The starting design is a nanobody modelled against a thioredoxin from Desulfohalobiaceae, which it meets with its CDR loops and part of its framework.

Target: MRTGEHGAEIKDLIASGVTLLDFSASWCGPCKAVEPVIEQLSQSYAGKAVIKKIDIDQHRDLAVQMGIQSVPTLIVFKDGQEKKRLIGAQSKDALQKALDAALS

Starting design: QVQLQESGGGLVQPGGSLRLSCAASGSSIRGNVVGWYRQAPGKQREPVAISPSVGNLKYAEPVKGRFTISRDNAQNKVYLQMNSLKPEDTAVYYCWLYQESTGRISWGQGTQVTVSS

Predicted starting complex, target first:
């Protein structure tokens, strides 16, 4: 494997600490409902967790490796380990609970 | 369950044209997102054309002006008209459907397009 594989940078990102990945696509209507929630959580968890939106059209290998079969799909990692997988649009409260559980 | 079946692939000379068809069952294409991906040997699957449920059609830069996606909601089919074909268009072409009601993505089995003299 050479330099610059799509998934390599994201795999480094999730390797330590708490990370929320939001798998989405530009053509996904329900993904738009999650965008303001993700923005709010990025602000309130700054310095505590990394929150990153992943466009499945630009990160195909990662989406396949993570078994993404629907969008939106949100996954919380702690130190490289998947802790919670949430399928479909999610409330702020549901995502906060998942992040807080991974941080405790 | 959604099933998608592509047809219309084949061998064509550079500059030629092909029209791919995709028959859907198990879901209506009406009201859903449909599109085409392609995968060349040894490469990742990449988007080609997208017909959203609402809004403008989208095309990958290498195919703009040469490829046209369209639908026939009554026959529940998706098409890809490919003109001015180039060797770099050689790939397996997959149609796909995103079902708005479930959020699930389904792909067809693919049809081979080979552009060679």
């Amino acid at each position: 494997m050479r330099t610059g594989e799509h998934g390599a940078e994201i795999k480094d990102l999730i390797a330590s600490g708490v990370t929320l990945l939001d798998f989405s696509a530009s053509w996904c209507g329900p993904c738009k409902a999650v965008e303001p929630v993700i923005e709010q959580l990025s602000q309130s968890y700054a310095g505590k967790a990394v929150i990153k939106k992943i466009d499945i059209d630009q990160h195909r290998d990662l989406a396949v490796q993570m078994g993404i079969q629907s969008v939106p799909t949100l996954i919380v990692f702690k130190d490289g380990q998947e802790k919670k997988r949430l399928i479909g649009a999610q409330s702020k409260d549901a995502l906060q609970k998942a992040l807080d559980a991974a941080l405790s | 369950q959604v099933q998608l079946q592509e047809s219309g692939g084949g061998l064509v000379q550079p500059g030629g044209s092909l029209r791919l068809s995709c028959a859907a069952s198990g879901s209506s294409i009406r009201g859903n997102v449909v599109g085409w991906y392609r995968q060349a040997p040894g490469k990742q699957r990449e988007p080609v054309a997208i017909s959203p449920s609402v809004g403008n059609l989208k095309y990958a830069e290498p195919v703009k002006g040469r490829f046209t996606i369209s639908r026939d909601n009554a026959q529940n089919k998706v098409y890809l008209q490919m003109n001015s074909l180039k060797p770099e268009d050689t790939a397996v072409y997959y149609c796909w459907l995103y079902q708005e009601s479930t959020g699930r993505i389904s792909w067809g089995q693919g049809t081979q397009v080979t552009v060679s003299s």

Numbering runs sequentially along each chain and follows no antibody scheme. The binder's V33, I50, W96, Y98 and I105 gather around target W27. In CDR3, the backbones of G103 and I105 hydrogen-bond to those of target V71 and Q69, respectively. Framework residues Y37, Q44, R45 and W107 cover a patch formed by target D57, R60 and D61.

Every structure and effect described here is a computer prediction, unconfirmed by experiment.

## Mutant 1

Binder I50 and Y98 both touch target W27, while Y98 and G103 hydrogen-bond to the backbone of target V71. What happens with I50T, Y98L and G103A together?

Predicted affinity decreases, and the mutant cannot be placed reliably on the target. Smaller side chains may leave target W27 less well covered, though no single edit can be blamed.

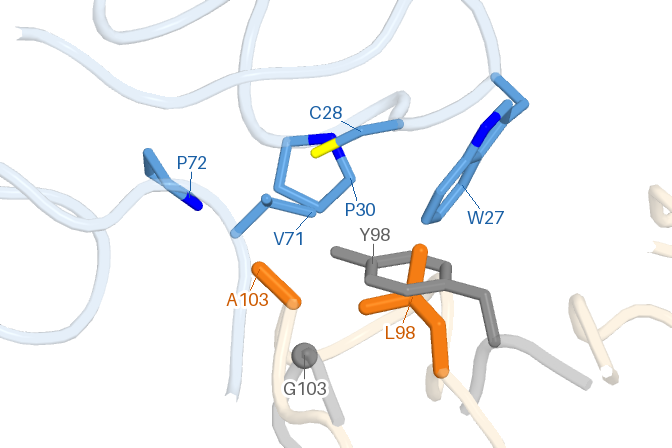
Y98L and G103A near target W27 and V71, with old side chains gray, new ones orange and target residues blue. Each close-up shows one of several predicted models, with close polar atoms joined by dashes; the text goes by what most predictions agree on, which may be fewer bonds.

## Mutant 2

G103R adds a long, charged side chain where the binder pairs with target V71, and R104V replaces an arginine that hydrogen-bonds to target Q69. How does this pair fare?

It ranks lower than the starting design. Its position on the target is uncertain, so contacts offer no explanation.

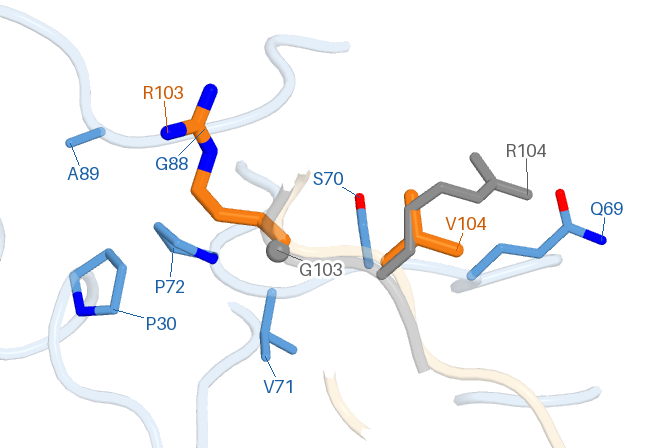
G103R and R104V beside target Q69, S70 and V71.

## Mutant 3

Binder Y98 rests against target W27 and V71, G103 pairs with target V71, and R104 bonds to target Q69. What do Y98W, G103W and R104T do?

Predicted affinity decreases, with no dependable binding geometry, and the starting design remains the running best. Two added tryptophans might be hard to fit together, but that is conjecture.

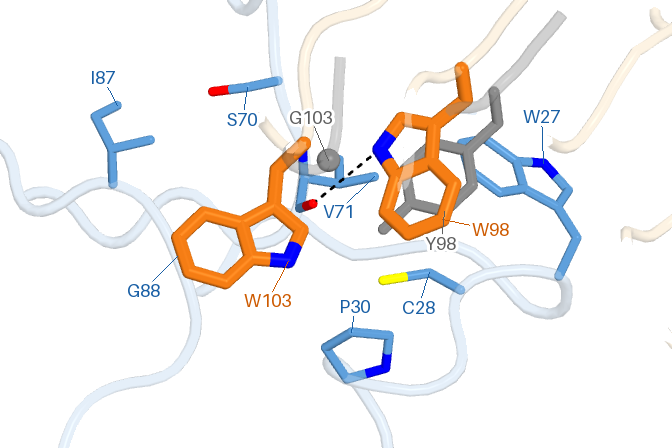
Y98W and G103W among target W27, P30, V71 and I87.

## Mutant 4

Binder G103 offers only its backbone bond to target V71, and R104 its hydrogen bond to target Q69. What if both become aromatic, through G103W and R104Y?

Predicted affinity increases greatly, and this mutant becomes the running best. W103 keeps the backbone bond and lays its ring against target P30, I87 and G88, while Y104 lies along target Q69 and S70. Binder E100 also gains contact with target P30, and binder Y37 loses one with target R60.

The rings probably bury surface that was left open before. The credit belongs to the pair, and mutant 3 shows that G103W does not guarantee a gain.

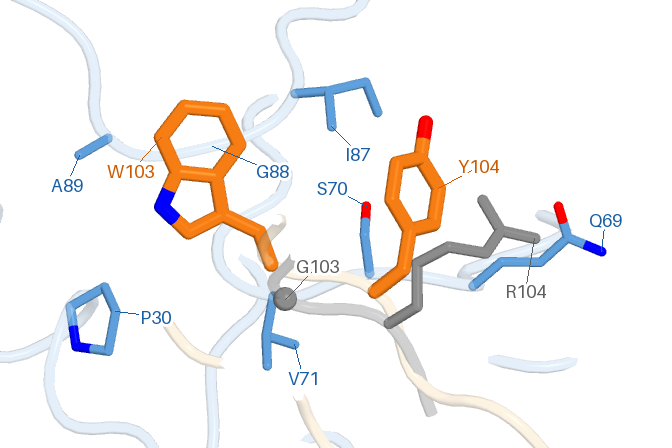
G103W and R104Y with target P30, Q69, S70, I87 and G88.

## Mutant 5

Binder Y98 now touches target W27, C28, P30 and V71. Nearby, Y104 meets target Q69 and S70, and I105 meets target W27 and Q69. Where do Y98W, Y104N and I105A lead?

The mutant ranks far lower and has no trustworthy placement. Enlarging one packed side chain while shrinking two others plausibly spoils the fit of CDR3.

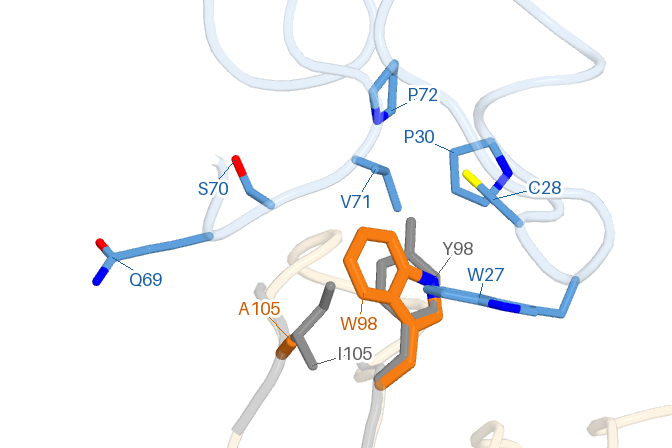
Y98W and I105A, laid onto the earlier design's pose, near target W27, Q69 and V71.

## Mutant 6

Binder Y98 and I105 both press against target W27. How does the interface respond to the charge of Y98K and the hydroxyl of I105T?

Predicted affinity decreases sharply, and no clear binding arrangement emerges. Burying polar groups costs them their contact with water, which this largely nonpolar patch probably cannot repay.

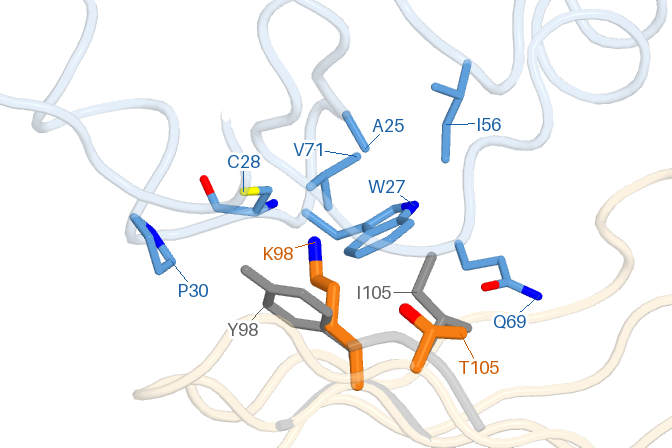
Y98K and I105T, superimposed on the earlier design's pose, near target W27, P30 and V71.

## Mutant 7

Binder Y98 hydrogen-bonds to the backbone of target V71, and Y104 touches target Q69 and S70. What follows when Y98F and Y104F remove just their hydroxyls?

This mutant ranks lower. F98 keeps the same packing partners but loses the hydrogen bond, while F104 touches only target S70. The missing bond is a likely cost, although the lost contact with target Q69 may also matter.

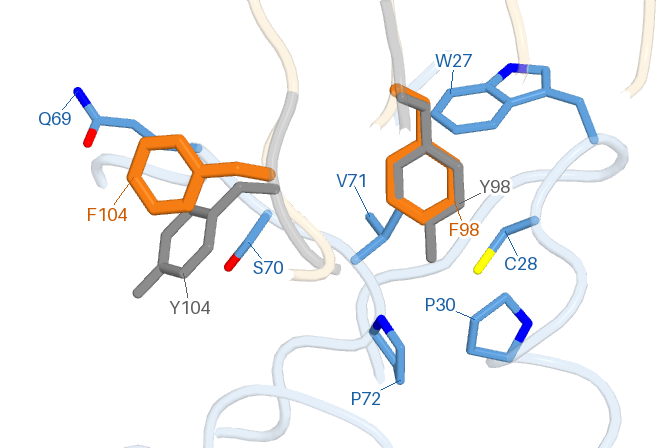
Y98F and Y104F with target W27, Q69, S70 and V71.

## Mutant 8

Y98I and Y104L put branched chains in place of two rings, the first against target W27, C28, P30 and V71, the second against target Q69 and S70. Which way does the ranking move?

It moves far lower, and the binder's placement becomes uncertain. Hydrophobic character alone seems insufficient at one or both positions.

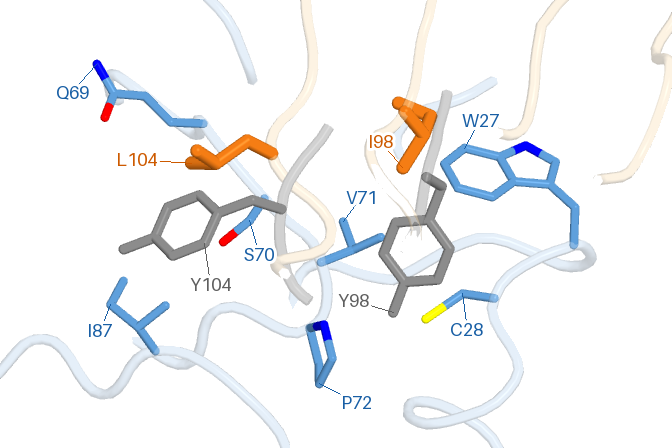
Y98I and Y104L near target W27, Q69, S70 and V71.

## Mutant 9

In CDR1, V33 touches target W27, whereas K58 in CDR2 has no lasting contact with the target. What comes of V33K and K58E?

Predicted affinity increases, and both edits enter the running best. K33 still leans on target W27, presumably through the hydrocarbon part of its side chain. Binder Y37 gains a hydrogen bond to target W27, and binder Q44 settles against target R60 and bonds to its backbone. A small shift in seating could explain the gain, but the two edits cannot be separated here.

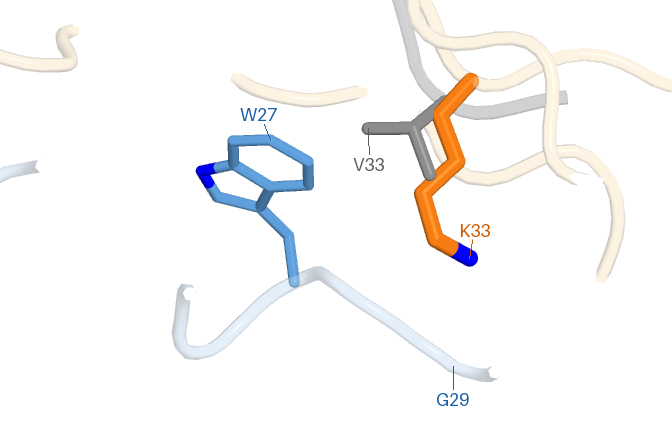
V33K beside target W27 and G29.

## Mutant 10

Binder W96 sits against target W27, while S101 has no consistent partner on the target. What is the effect of W96L with S101A?

The result is a large decrease in predicted affinity, with no reliable pose to inspect. In this setting, the smaller leucine may support target W27 less well.

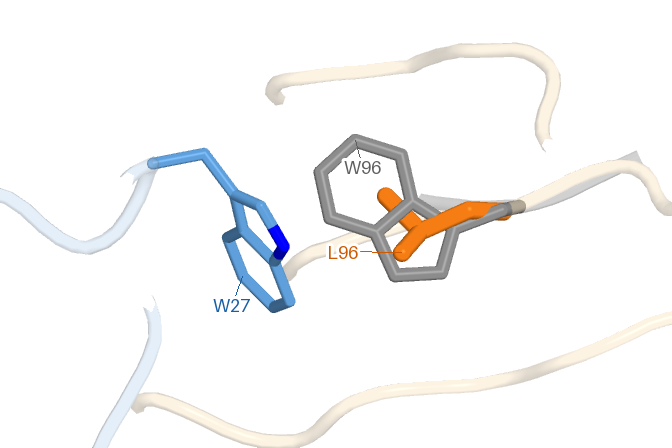
W96L next to target W27.

## Mutant 11

Binder Y98 spans target W27, C28, P30 and V71, and W103 covers target P30, P72, I87 and G88. How do Y98R and the reversion W103G compare with the running best?

They rank far lower, leaving the complex poorly defined. Glycine has no side chain and arginine brings charge to a nonpolar patch, so lost aromatic packing is a reasonable guess.

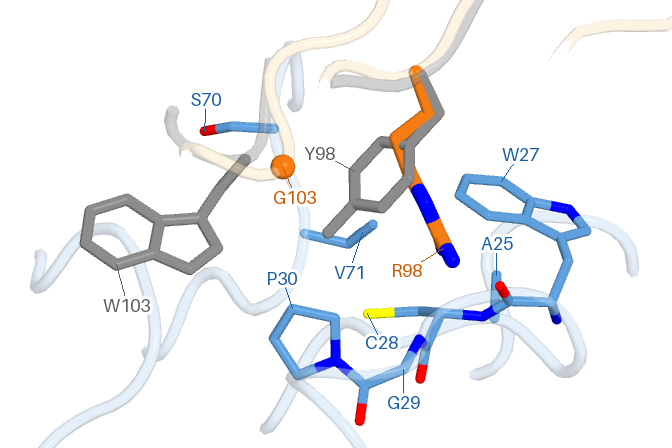
W103G and Y98R, laid onto the earlier design's pose, near target W27, P30 and V71.

## Mutant 12

Neither Q99 nor S101 in the binder's CDR3 keeps a contact with the target. Do Q99T and S101A make a difference?

Predicted affinity decreases. The new residues make no regular contact either, so the interface does not explain the result, though an effect on loop shape is possible.

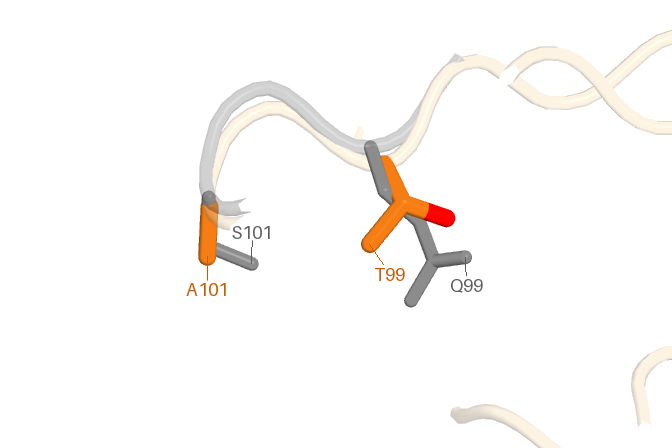
Q99T and S101A, with no target residue near enough to draw.

## Mutant 13

W96L changes a binder residue that touches target W27, and Q99T changes one without a stable target partner. How do they behave together?

The mutant ranks far lower and cannot be positioned with confidence. It shares W96L with mutant 10, suggesting that leucine is poorly tolerated among the present neighbors, although neither mutant tests it alone.

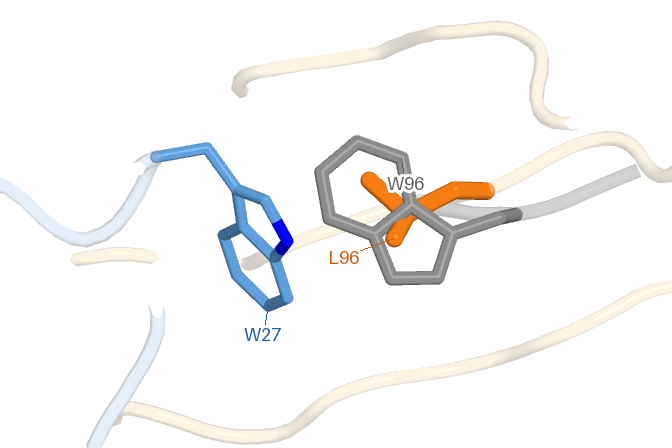
W96L and the nearby target W27.

## Mutant 14

In the running best, I50 touches target W27 and Y104 touches target Q69. What happens when I50V removes a methyl group and Y104F a hydroxyl?

Predicted affinity decreases steeply, and the binding geometry is unresolved. Small losses at two parts of the interface may add up, but there are no dependable contacts to confirm it.

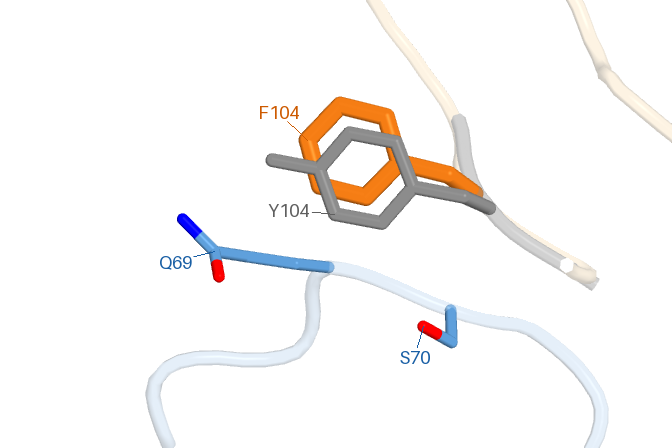
Y104F beside target Q69 and S70.

## Mutant 15

Take the same binder residues, I50 on target W27 and Y104 on target Q69. What about I50W and Y104H?

This pair also ranks far lower. W50 still touches target W27, and H104 both contacts target Q69 and bonds to its backbone. Binder K33 trades its packing against target W27 for a bond to that residue's backbone, and binder W107 reaches target I56. Meanwhile, binder Q44 loses its hold on target R60, and binder R45 comes close to that same positive charge. Altered seating and repulsion may outweigh the new bonds.

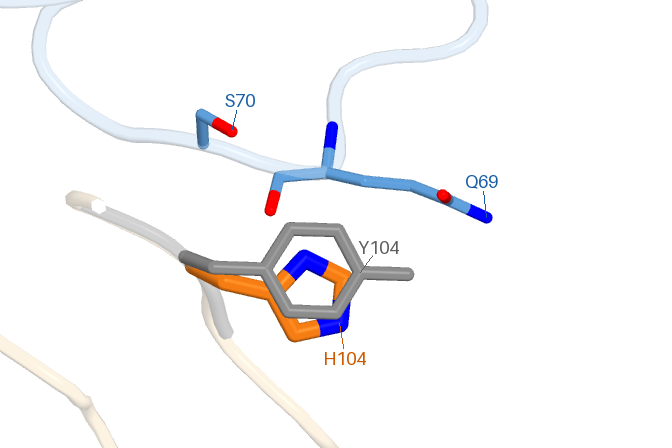
Y104H beside target Q69 and S70.

## Mutant 16

Binder K33 and W96 both touch target W27, while S101 lacks a persistent target contact. What results from combining K33V, W96L and S101A?

Predicted affinity increases, making this the running best. V33 and L96 both rest against target W27, although binder Q44 loses its bond to the backbone of target R60 and binder I105 loses contact with target S70.

Only K33V separates this design from mutant 10, so valine at binder position 33 turns a large loss into a gain. Positions 33 and 96 probably need to suit each other around target W27, though the contacts do not show how.

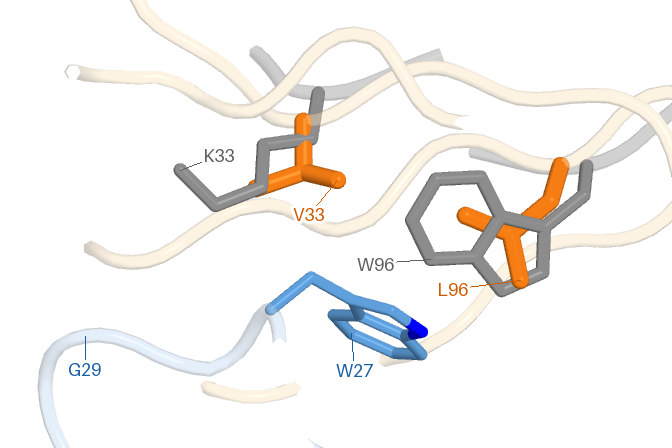
K33V and W96L with target W27 and G29.

## What the predictions favor

Mutant 16 is the best design overall and ranks far higher than the start. It carries K58E, W96L, S101A, G103W and R104Y.

Final design: QVQLQESGGGLVQPGGSLRLSCAASGSSIRGNVVGWYRQAPGKQREPVAISPSVGNLEYAEPVKGRFTISRDNAQNKVYLQMNSLKPEDTAVYYCLLYQEATWYISWGQGTQVTVSS

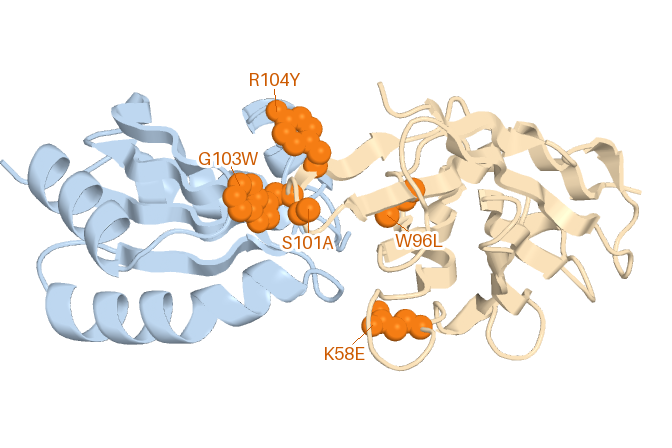
The final complex, with the target pale blue, the binder pale orange and side chains that differ from the start as orange spheres.

The predictions favor a largely nonpolar cradle for target W27, built from binder V33, I50, L96, Y98 and I105. Tyrosine suits position 98, offering both a ring and a hydrogen bond to the backbone of target V71. Every mutant that alters binder position 50, 98 or 105 ranks lower, though always alongside other edits.

They also favor the aromatic pair W103 and Y104 in CDR3. W103 covers target P30, I87 and G88, while Y104 has a less clear role in the final interface. Backbone bonds from binder positions 103 and 105 hold the loop against target V71 and Q69, and the polar framework residues Y37 and Q44 bond to target W27, D57 and D61.

The modelled results argue against charge at binder position 98, small or polar side chains at 105, and L96 combined with K33. An edit near target W27 is best judged together with its neighbors.